Reshaping an antibody against a DUF3606 domain

An arginine on a target helix reached into the starting antibody, where it met a glutamate, a phenylalanine and polar groups from both chains. The target was a DUF3606 domain-containing protein from Pseudomonadota, and the binder was an antibody Fv.

Target sequence: MSDKVTISDIRRAGHCVSGAKAWFERHNLDFRDFIKNGIDEETFLASGDALGVAVVEHKRKLGNDG

Starting design: VH: EVQLQESGPGLAKPSQTLSLTCSVTGSSITSGEWNWIRKFPGNKLEYMGYIDYSGSTYYNPSLKSQISITRDTSKNHYYLQLNSVTTEDTATYYCAREEKVSSNLAVWGTGTTVTVSS VL: DIVLTQSPASLPVSLGQRATISCRASKSYDSDIYLLLHWYQQKPGQPPKPLIYLTDNLQSGVPARFSGSGSGTDFTLNIHPVEEEDAATYYCQHSFDLPFTFGGGTKLEIK

Modelled complex:
């Protein structure tokens, strides 16, 4: 199972791409690399930010339902 | 070597419900995102919606409550239904698999043409 | 919805020349957001064939004479040198937001 968060995961969680880009910039994360390769769940969660947690929890809910 | 193939009635009458099937081989439809796109006679392409690996759907708001996308995981098929069609729904219908990371439509079916006329 | 405006609608070009196809998006964002722009080639009786993804990455099996570029709202597909087999309609498509949308297409004709 992939531990990667992708741009599709963000869209499915109801968040806009512009907000995600601003979030990546605030946390000194490479948004361009994220678009191309995704980002590890662990790295995404390490920010401690409520957005990161909400996206990962939504992604896990969809995977569990699938 | 994921492969997709559409099938449908070829011809439909106005006000009928149009039903199309996408048959998928080389991958389980419980893995990935599965899309419908159509091409109008004027060569315009319209994204219609998807069903994802969990069975969740997205529909283009332009199609309102007309569209339904469903699946049968035992047959590895997914379906498009359009209610109350008009001649404006005459198009070639494609199914396509979305690439997980880059989100481009990486694998397409061969297409099935549906003409809506009385 | 994001509108993608392609130009020109019809592009006659001589063999061996350069073809330049433009795609302009209706919203202005950071250049990194518009990375999610893809190109397809479609010949009559065939489905769209993936050509370029994420602005400038060639799909596997696509010849190096195809290239893509762009940022912000302005994107370009280049074909150089143009060969007979390149006669087709070319579409840009974005996956930035739902719904995805396509450009109106550019028909490349060999003159």
């Amino acid at each position: 199972m992939s531990d990667k968060v992708t741009i599709s995961d963000i869209r499915r969680a109801g968040h806009c791409v512009s907000g995600a880009k601003a979030w990546f910039e605030r946390h000194n994360l490479d948004f361009r690399d994220f678009i191309k390769n995704g980002i590890d769940e662990e790295t995404f969660l390490a920010s401690g930010d409520a957005l990161g947690v909400a996206v990962v929890e939504h992604k896990r809910k969809l995977g569990n339902d699938g | 070597e994921v492969q997709l193939q559409e099938s449908g009635p070829g011809l439909a009458k106005p006000s009928q419900t149009l039903s199309l099937t996408c048959s998928v081989t080389g991958s389980s439809i419980t893995s990935g995102e599965w899309n419908w796109i159509r091409k109008f006679p004027g060569n315009k392409l319209e994204y219609m919606g998807y069903i994802d690996y969990s069975g969740s759907t997205y529909y283009n708001p332009s199609l309102k409550s007309q569209i339904s996308i469903t699946r049968d995981t035992s047959k590895n098929h997914y379906y498009l239904q359009l209610n109350s069609v008009t001649t404006e729904d005459t198009a070639t219908y494609y199914c396509a698999r979305e690439e997980k990371v880059s989100s481009n439509l990486a694998v397409w079916g061969t297409g099935t043409t549906v003409t809506v006329s009385s | 919805d994001i509108v993608l405006t392609q130009s020109p609608a019809s592009l006659p070009v001589s063999l061996g020349q350069r073809a330049t196809i433009s795609c302009r998006a209706s919203k202005s964002y950071d250049s990194d957001i518009y990375l999610l722009l893809h190109w397809y080639q479609q010949k009559p009786g065939q489905p769209p064939k993936p050509l370029i993804y994420l602005t400038d990455n060639l799909q596997s099996g696509v010849p190096a004479r195809f290239s893509g570029s762009g940022s912000g709202t302005d994107f370009t597909l280049n074909i150089h040198p143009v060969e007979e087999e390149d006669a087709a309609t070319y579409y840009c498509q974005h996956s930035f937001d739902l719904p995805f949308t396509f450009g109106g297409g550019t028909k490349l004709e060999i003159k």

The structures were modelled, and every effect described rests on a computed assessment of the interface rather than on measurement. Residues are numbered sequentially along each chain. H: and L: mark the binder's heavy and light chains, and target residues, such as that arginine, R11, have no prefix. Each round began from the best design so far, called the parent.

Round 1 combined H:S54K, H:S56L, L:D30N and L:L36K. H:S54 had rested on L62, which H:S56 grazed; L:D30 had formed a salt bridge with K21, and L:L36 had packed against I7 and I35. The prediction, in short, was much worse binding. No reliable pose emerged. Placing lysine against isoleucines and removing a salt bridge were both plausible costs.

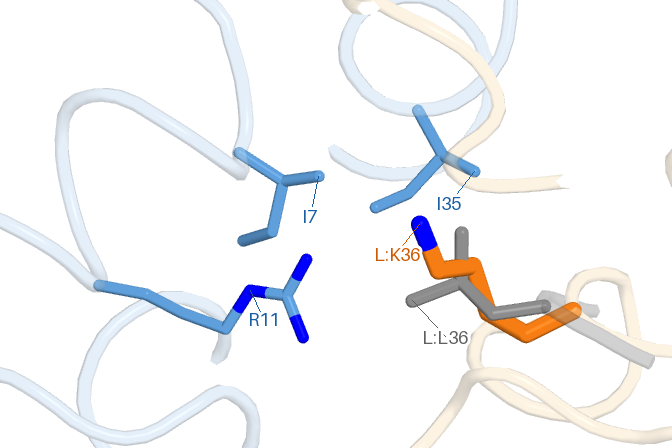
L:L36K near I7, R11 and I35, with the old side chain gray, the new one orange and target residues blue. Throughout, dashed lines are the polar contacts of just the one model drawn; the text counts only contacts that most of the models share.

Round 2 made L:I33G, L:L35E, L:T55A and L:F96Y. L:I33 had touched V17, S18 and K21, L:L35 had touched R32 and I35, and L:F96 had met V17; L:T55 had no steady partner. Checked in silico, the set looked like a downgrade. The complex could not be placed with confidence, perhaps because glycine and glutamate removed nonpolar packing.

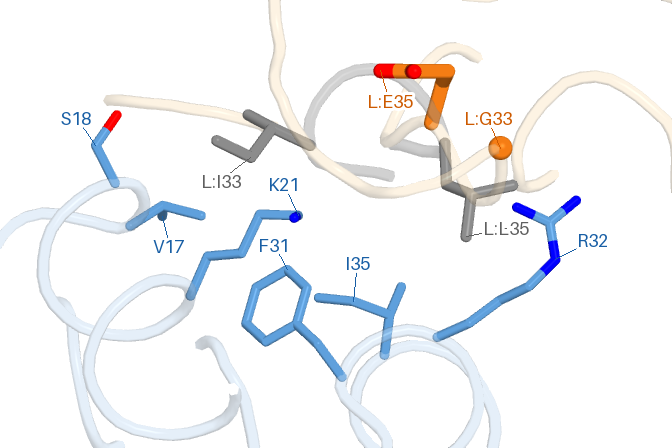
L:I33G and L:L35E, laid onto the parent's pose, near V17, K21, R32 and I35.

Round 3 tried H:Y53H in CDR-H2, where the tyrosine had packed against L62. The variant was predicted to perform far better than the parent, and replaced it. Histidine hydrogen-bonded to the backbone of H58 and K59 and leaned on K59. Elsewhere, H:E98 gained a salt bridge with R12, H:Y50 packed on R12, and H:S54 met K61. The smaller ring, with its hydrogen-bonding nitrogens, probably fitted this stretch of backbone better.

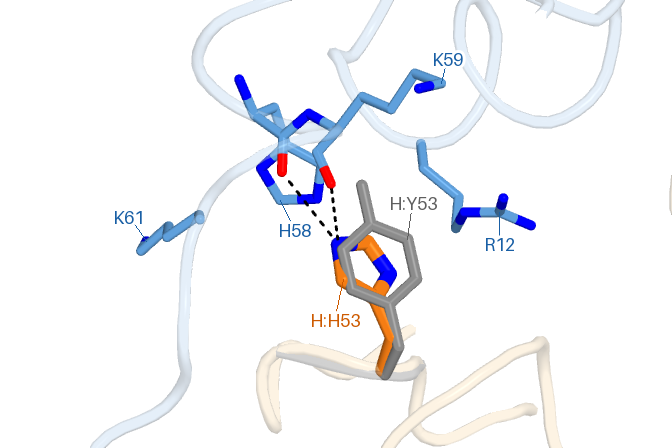
H:Y53H near R12, H58, K59 and K61, with the old binder laid onto the new pose.

Round 4 introduced H:D52E, H:S54N, L:L36H and L:L98I. H:D52 had touched R12 and hydrogen-bonded to H58, H:S54 had met K61, L:L36 had lain against V17 and I35, and L:L98 against R11. With these changes, the binder was expected to hold the target far more loosely. Its pose was uncertain. A polar ring in a nonpolar patch was one suspect among several.

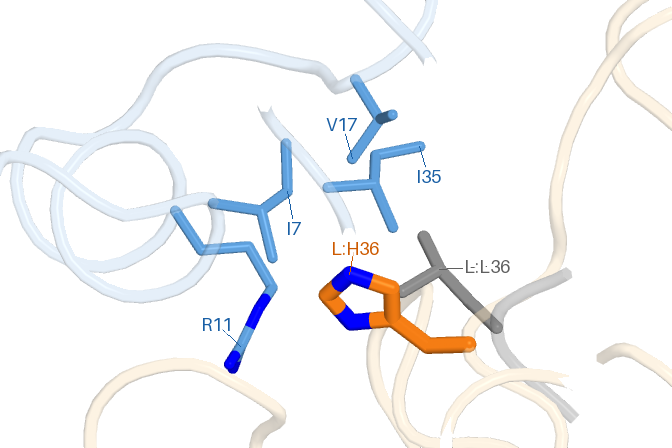
L:L36H near I7, R11, V17 and I35.

Round 5 brought H:S54T, L:S31G, L:I33D and L:S95T. H:S54 had rested on K61, L:S31 had brushed R32, L:I33 had covered V17, S18 and K21, and the L:S95 backbone had bonded to R11. The forecast was worse binding. Both threonines kept the old contacts, while glycine made none. L:D33 paired with R32, but the isoleucine's packing and the L:D30 bridge to K21 vanished, suggesting a poor exchange.

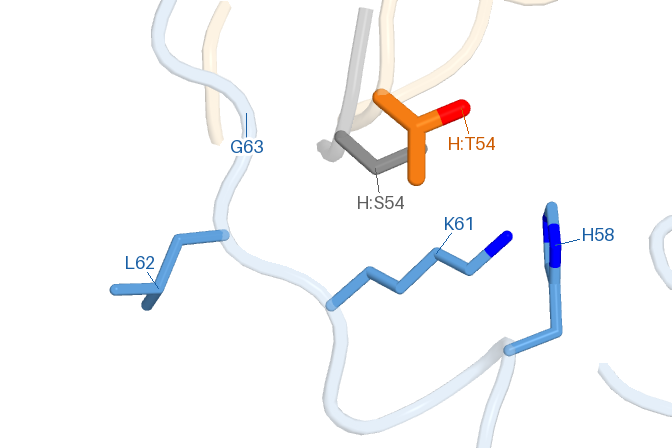
H:S54T near H58, K61, L62 and G63.

Round 6 tested L:Y29F, where the tyrosine had only grazed S18. Computationally, it looked like a wash, and the parent stayed. Phenylalanine found no steady partner. L:D32 lost its bridge to K21 and L:I33 its contact with S18, yet the hydroxyl seemed dispensable.

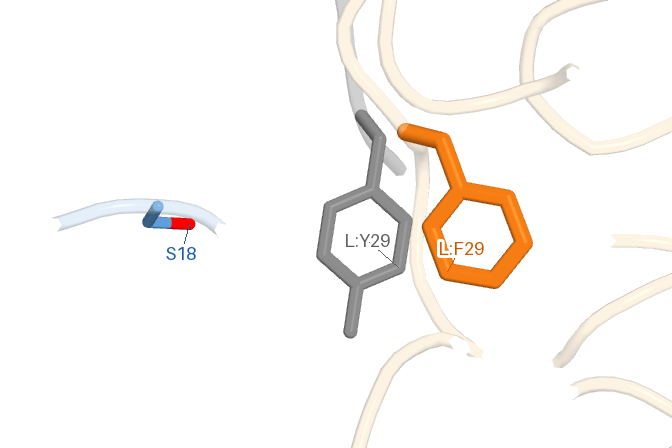
L:Y29F beside S18.

Round 7 combined L:Y29I, L:D32W, L:F96A and L:F100Y. L:D32 had bridged K21 and R32 and touched F31, and L:F100 had packed on R11. L:Y29 had skimmed S18, and L:F96 had skimmed R11 and V17. In the prediction, this variant fell far below the parent. No dependable pose was found. Bulky, neutral tryptophan may have been ill suited to a place between positive charges.

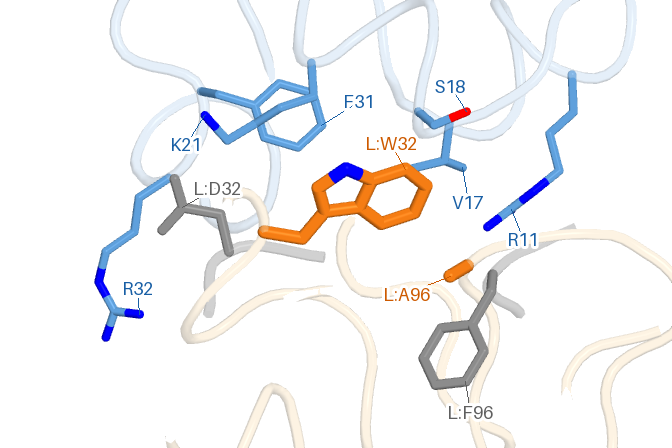
L:D32W and L:F96A near R11, V17, K21, F31 and R32.

Round 8 made L:F96L alone, at the fringe of R11 and V17. With leucine there, the binder was predicted to bind more loosely. The same faint contacts remained and H:E33 gained packing on R12, so the contacts did not explain the decline.

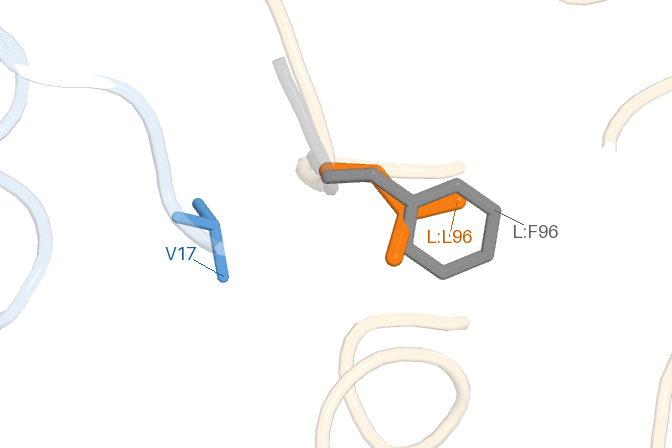
L:F96L beside V17.

Round 9 introduced H:K100S, H:V101L, L:S31P and L:Y34A. The H:K100 backbone had bonded to T6, H:V101 had packed on N37, L:S31 had brushed R32, and L:Y34 had lacked a steady partner. Better binding was the likely result, and all four changes were carried forward. H:S100 kept the backbone bond and added hydrogen bonds to T6 and S8; the other positions kept their roles. L:I33 exchanged K21 for F31. Removing a lysine that had started out near R12 may have eased repulsion, though no change was tested alone.

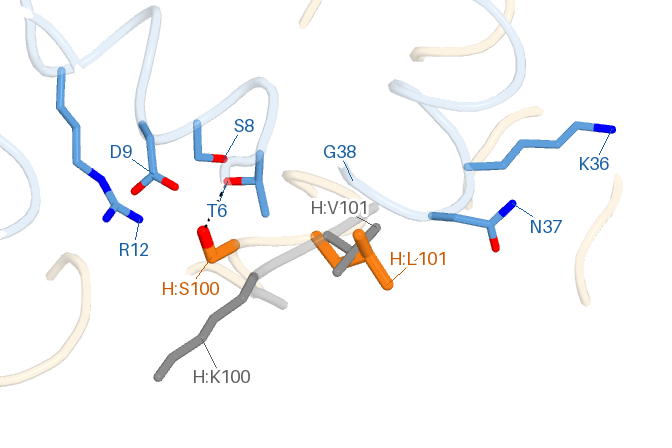
H:K100S and H:V101L near T6, S8, R12 and N37.

Round 10 tried L:N57D, at a CDR-L2 position with no steady contact. The modelled effect was negligible, and the change was not kept. Both L:D57 and L:D56 formed salt bridges with K36. Such pairs may gain little when water competes for the charges.

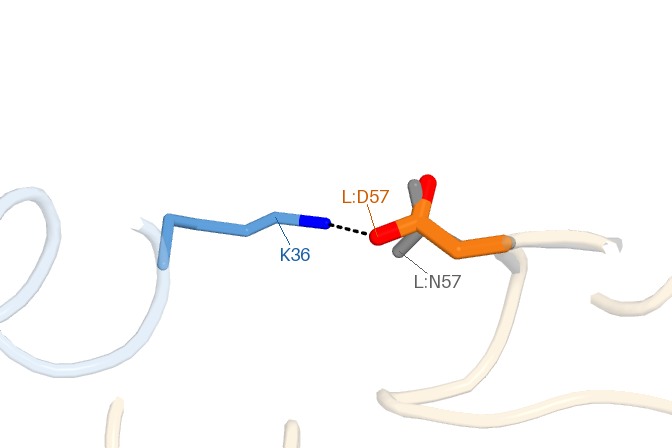
L:N57D beside K36.

Round 11 paired L:D32N with L:L98G. The aspartate had bridged K21 and R32, and the leucine had packed against R11. Against the target, the variant was computed to do far worse than the parent. It gave no trustworthy pose. The lost charge, the lost packing or both could have been responsible.

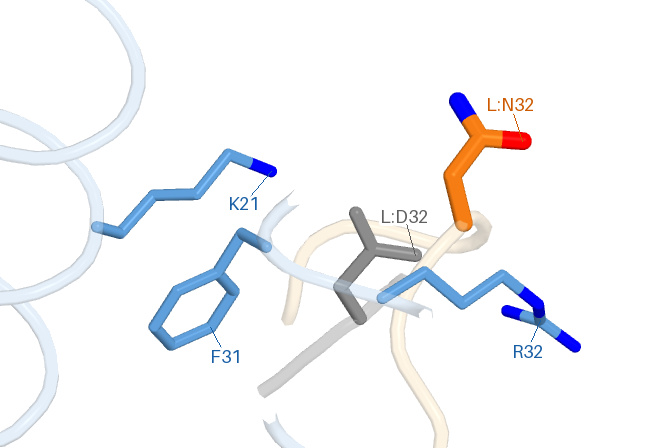
L:D32N, laid onto the parent's pose, near K21, F31 and R32.

Round 12 tested L:Q59E, where glutamine had no lasting contact. The binder was expected to bind about as before, so the parent stood. Glutamate also found no partner, and was probably too distant for its charge to matter.

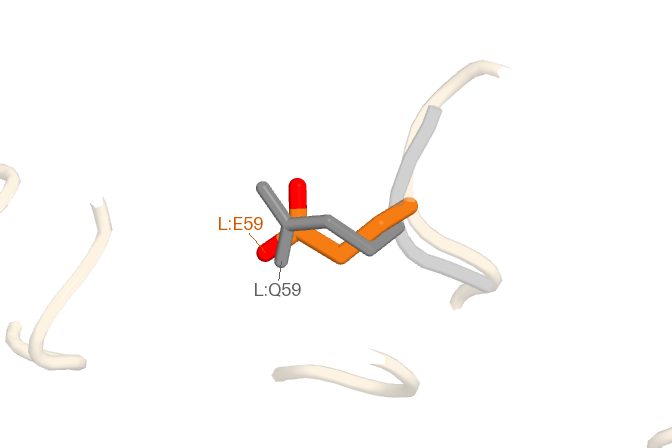
L:Q59E, with no target residue close enough to be drawn.

Round 13 made L:T55L and L:S95N. L:T55 had made no steady contact, while the L:S95 backbone had bonded to R11. The prediction came down to better binding, and both changes entered the parent. L:L55 stayed clear of the target, and L:N95 gave up R11 to graze V17. H:E33 gained a salt bridge with R11, L:D30 packed on K21 and L:L35 reached K36, while H:S100 lost its added hydrogen bonds. The benefit therefore seemed indirect, and could not be assigned to either change.

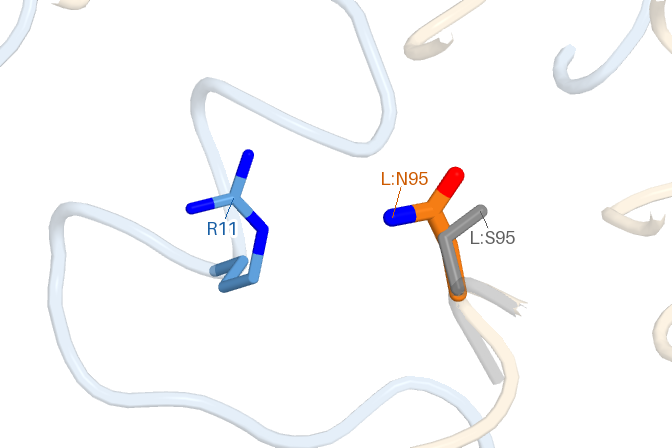
L:S95N beside R11.

Round 14 combined H:S54R and L:F100Y, whose old side chains had packed on K61 and R11 respectively. In silico, this was a large downgrade. Arginine hydrogen-bonded to H58 and touched K61 and G63, and tyrosine added a hydrogen bond to R11. However, H:D52 lost its bond to H58 and H:H53 its packing there. The new contacts may simply have displaced better ones.

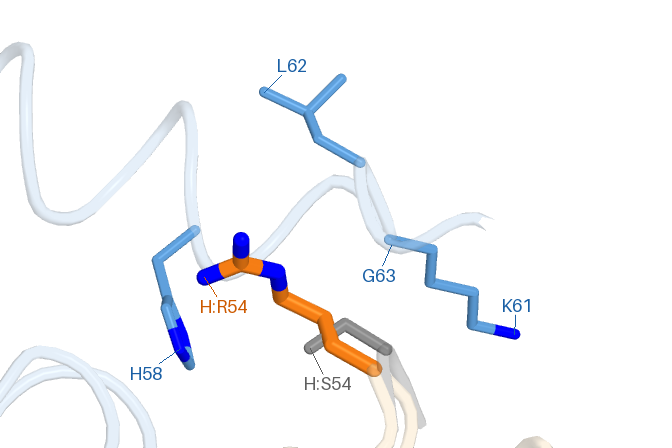
H:S54R near H58, K61, L62 and G63.

Round 15 tried L:L36A, where leucine had packed against I7, V17 and I35. The variant was predicted to underperform the parent. Alanine lost those contacts, and both H:E33 and H:E98 lost their bridges to R11, although the L:N95 backbone bonded to it. Leucine probably filled a nonpolar patch and steadied the neighbouring charges, consistent with the poor results of the sets containing lysine or histidine here.

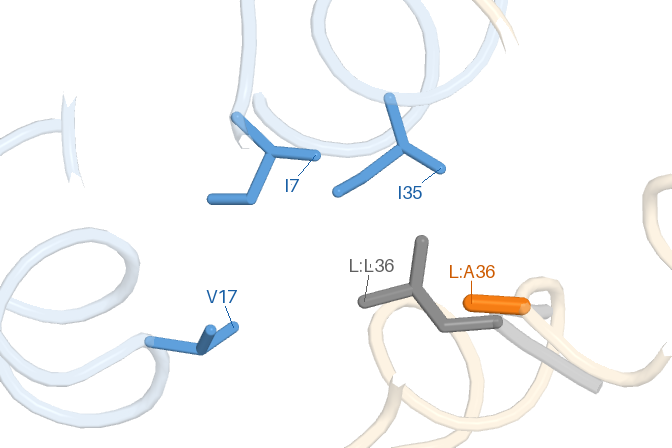
L:L36A near I7, V17 and I35.

Round 16 tested H:E33I in CDR-H1, where glutamate had bridged R11 and R12. With this change, the modelled binder held the target more loosely. Isoleucine merely packed on R12. H:D52 and H:H53 formed new bonds with R12, but H:H53 let go of H58. The rearrangement apparently could not replace a carboxylate serving both arginines.

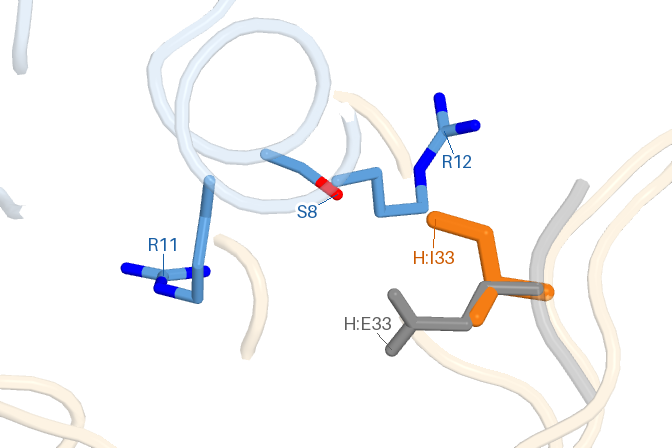
H:E33I near S8, R11 and R12.

The best design came from round 13 and carried H:Y53H, H:K100S, H:V101L, L:S31P, L:Y34A, L:T55L and L:S95N. Its interface was modelled with confidence, and it was predicted to bind far better than the start.

Final design: VH: EVQLQESGPGLAKPSQTLSLTCSVTGSSITSGEWNWIRKFPGNKLEYMGYIDHSGSTYYNPSLKSQISITRDTSKNHYYLQLNSVTTEDTATYYCAREESLSSNLAVWGTGTTVTVSS VL: DIVLTQSPASLPVSLGQRATISCRASKSYDPDIALLLHWYQQKPGQPPKPLIYLLDNLQSGVPARFSGSGSGTDFTLNIHPVEEEDAATYYCQHNFDLPFTFGGGTKLEIK

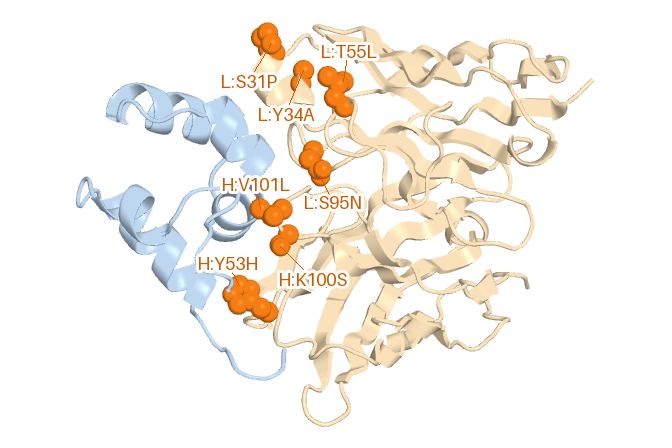
The whole final complex, with the target pale blue, the binder pale orange and side chains that differ from the start as orange spheres.

The predictions favored a binder that met this target's positive charges with well-placed acids: H:E33 and H:E98 at R11 and R12, and L:D30 and L:D32 among K21 and R32. They also favored nonpolar support, from L:L36 against I7, V17 and I35, with L:I33 and L:L35 nearby and L:L98 and L:F100 against R11. Histidine at H:53 suited the backbone of H58 and K59, and phenylalanine was preferred to leucine at L:96. Single changes supported the choices at H:33, H:53, L:36 and L:96; the rest relied on contacts and combined changes.

On that evidence, the things to avoid were neutralizing the central acids, putting small or polar residues into the nonpolar patch and, less certainly, enlarging H:S54. Extra acids at the rim brought no predicted gain, even when they formed salt bridges.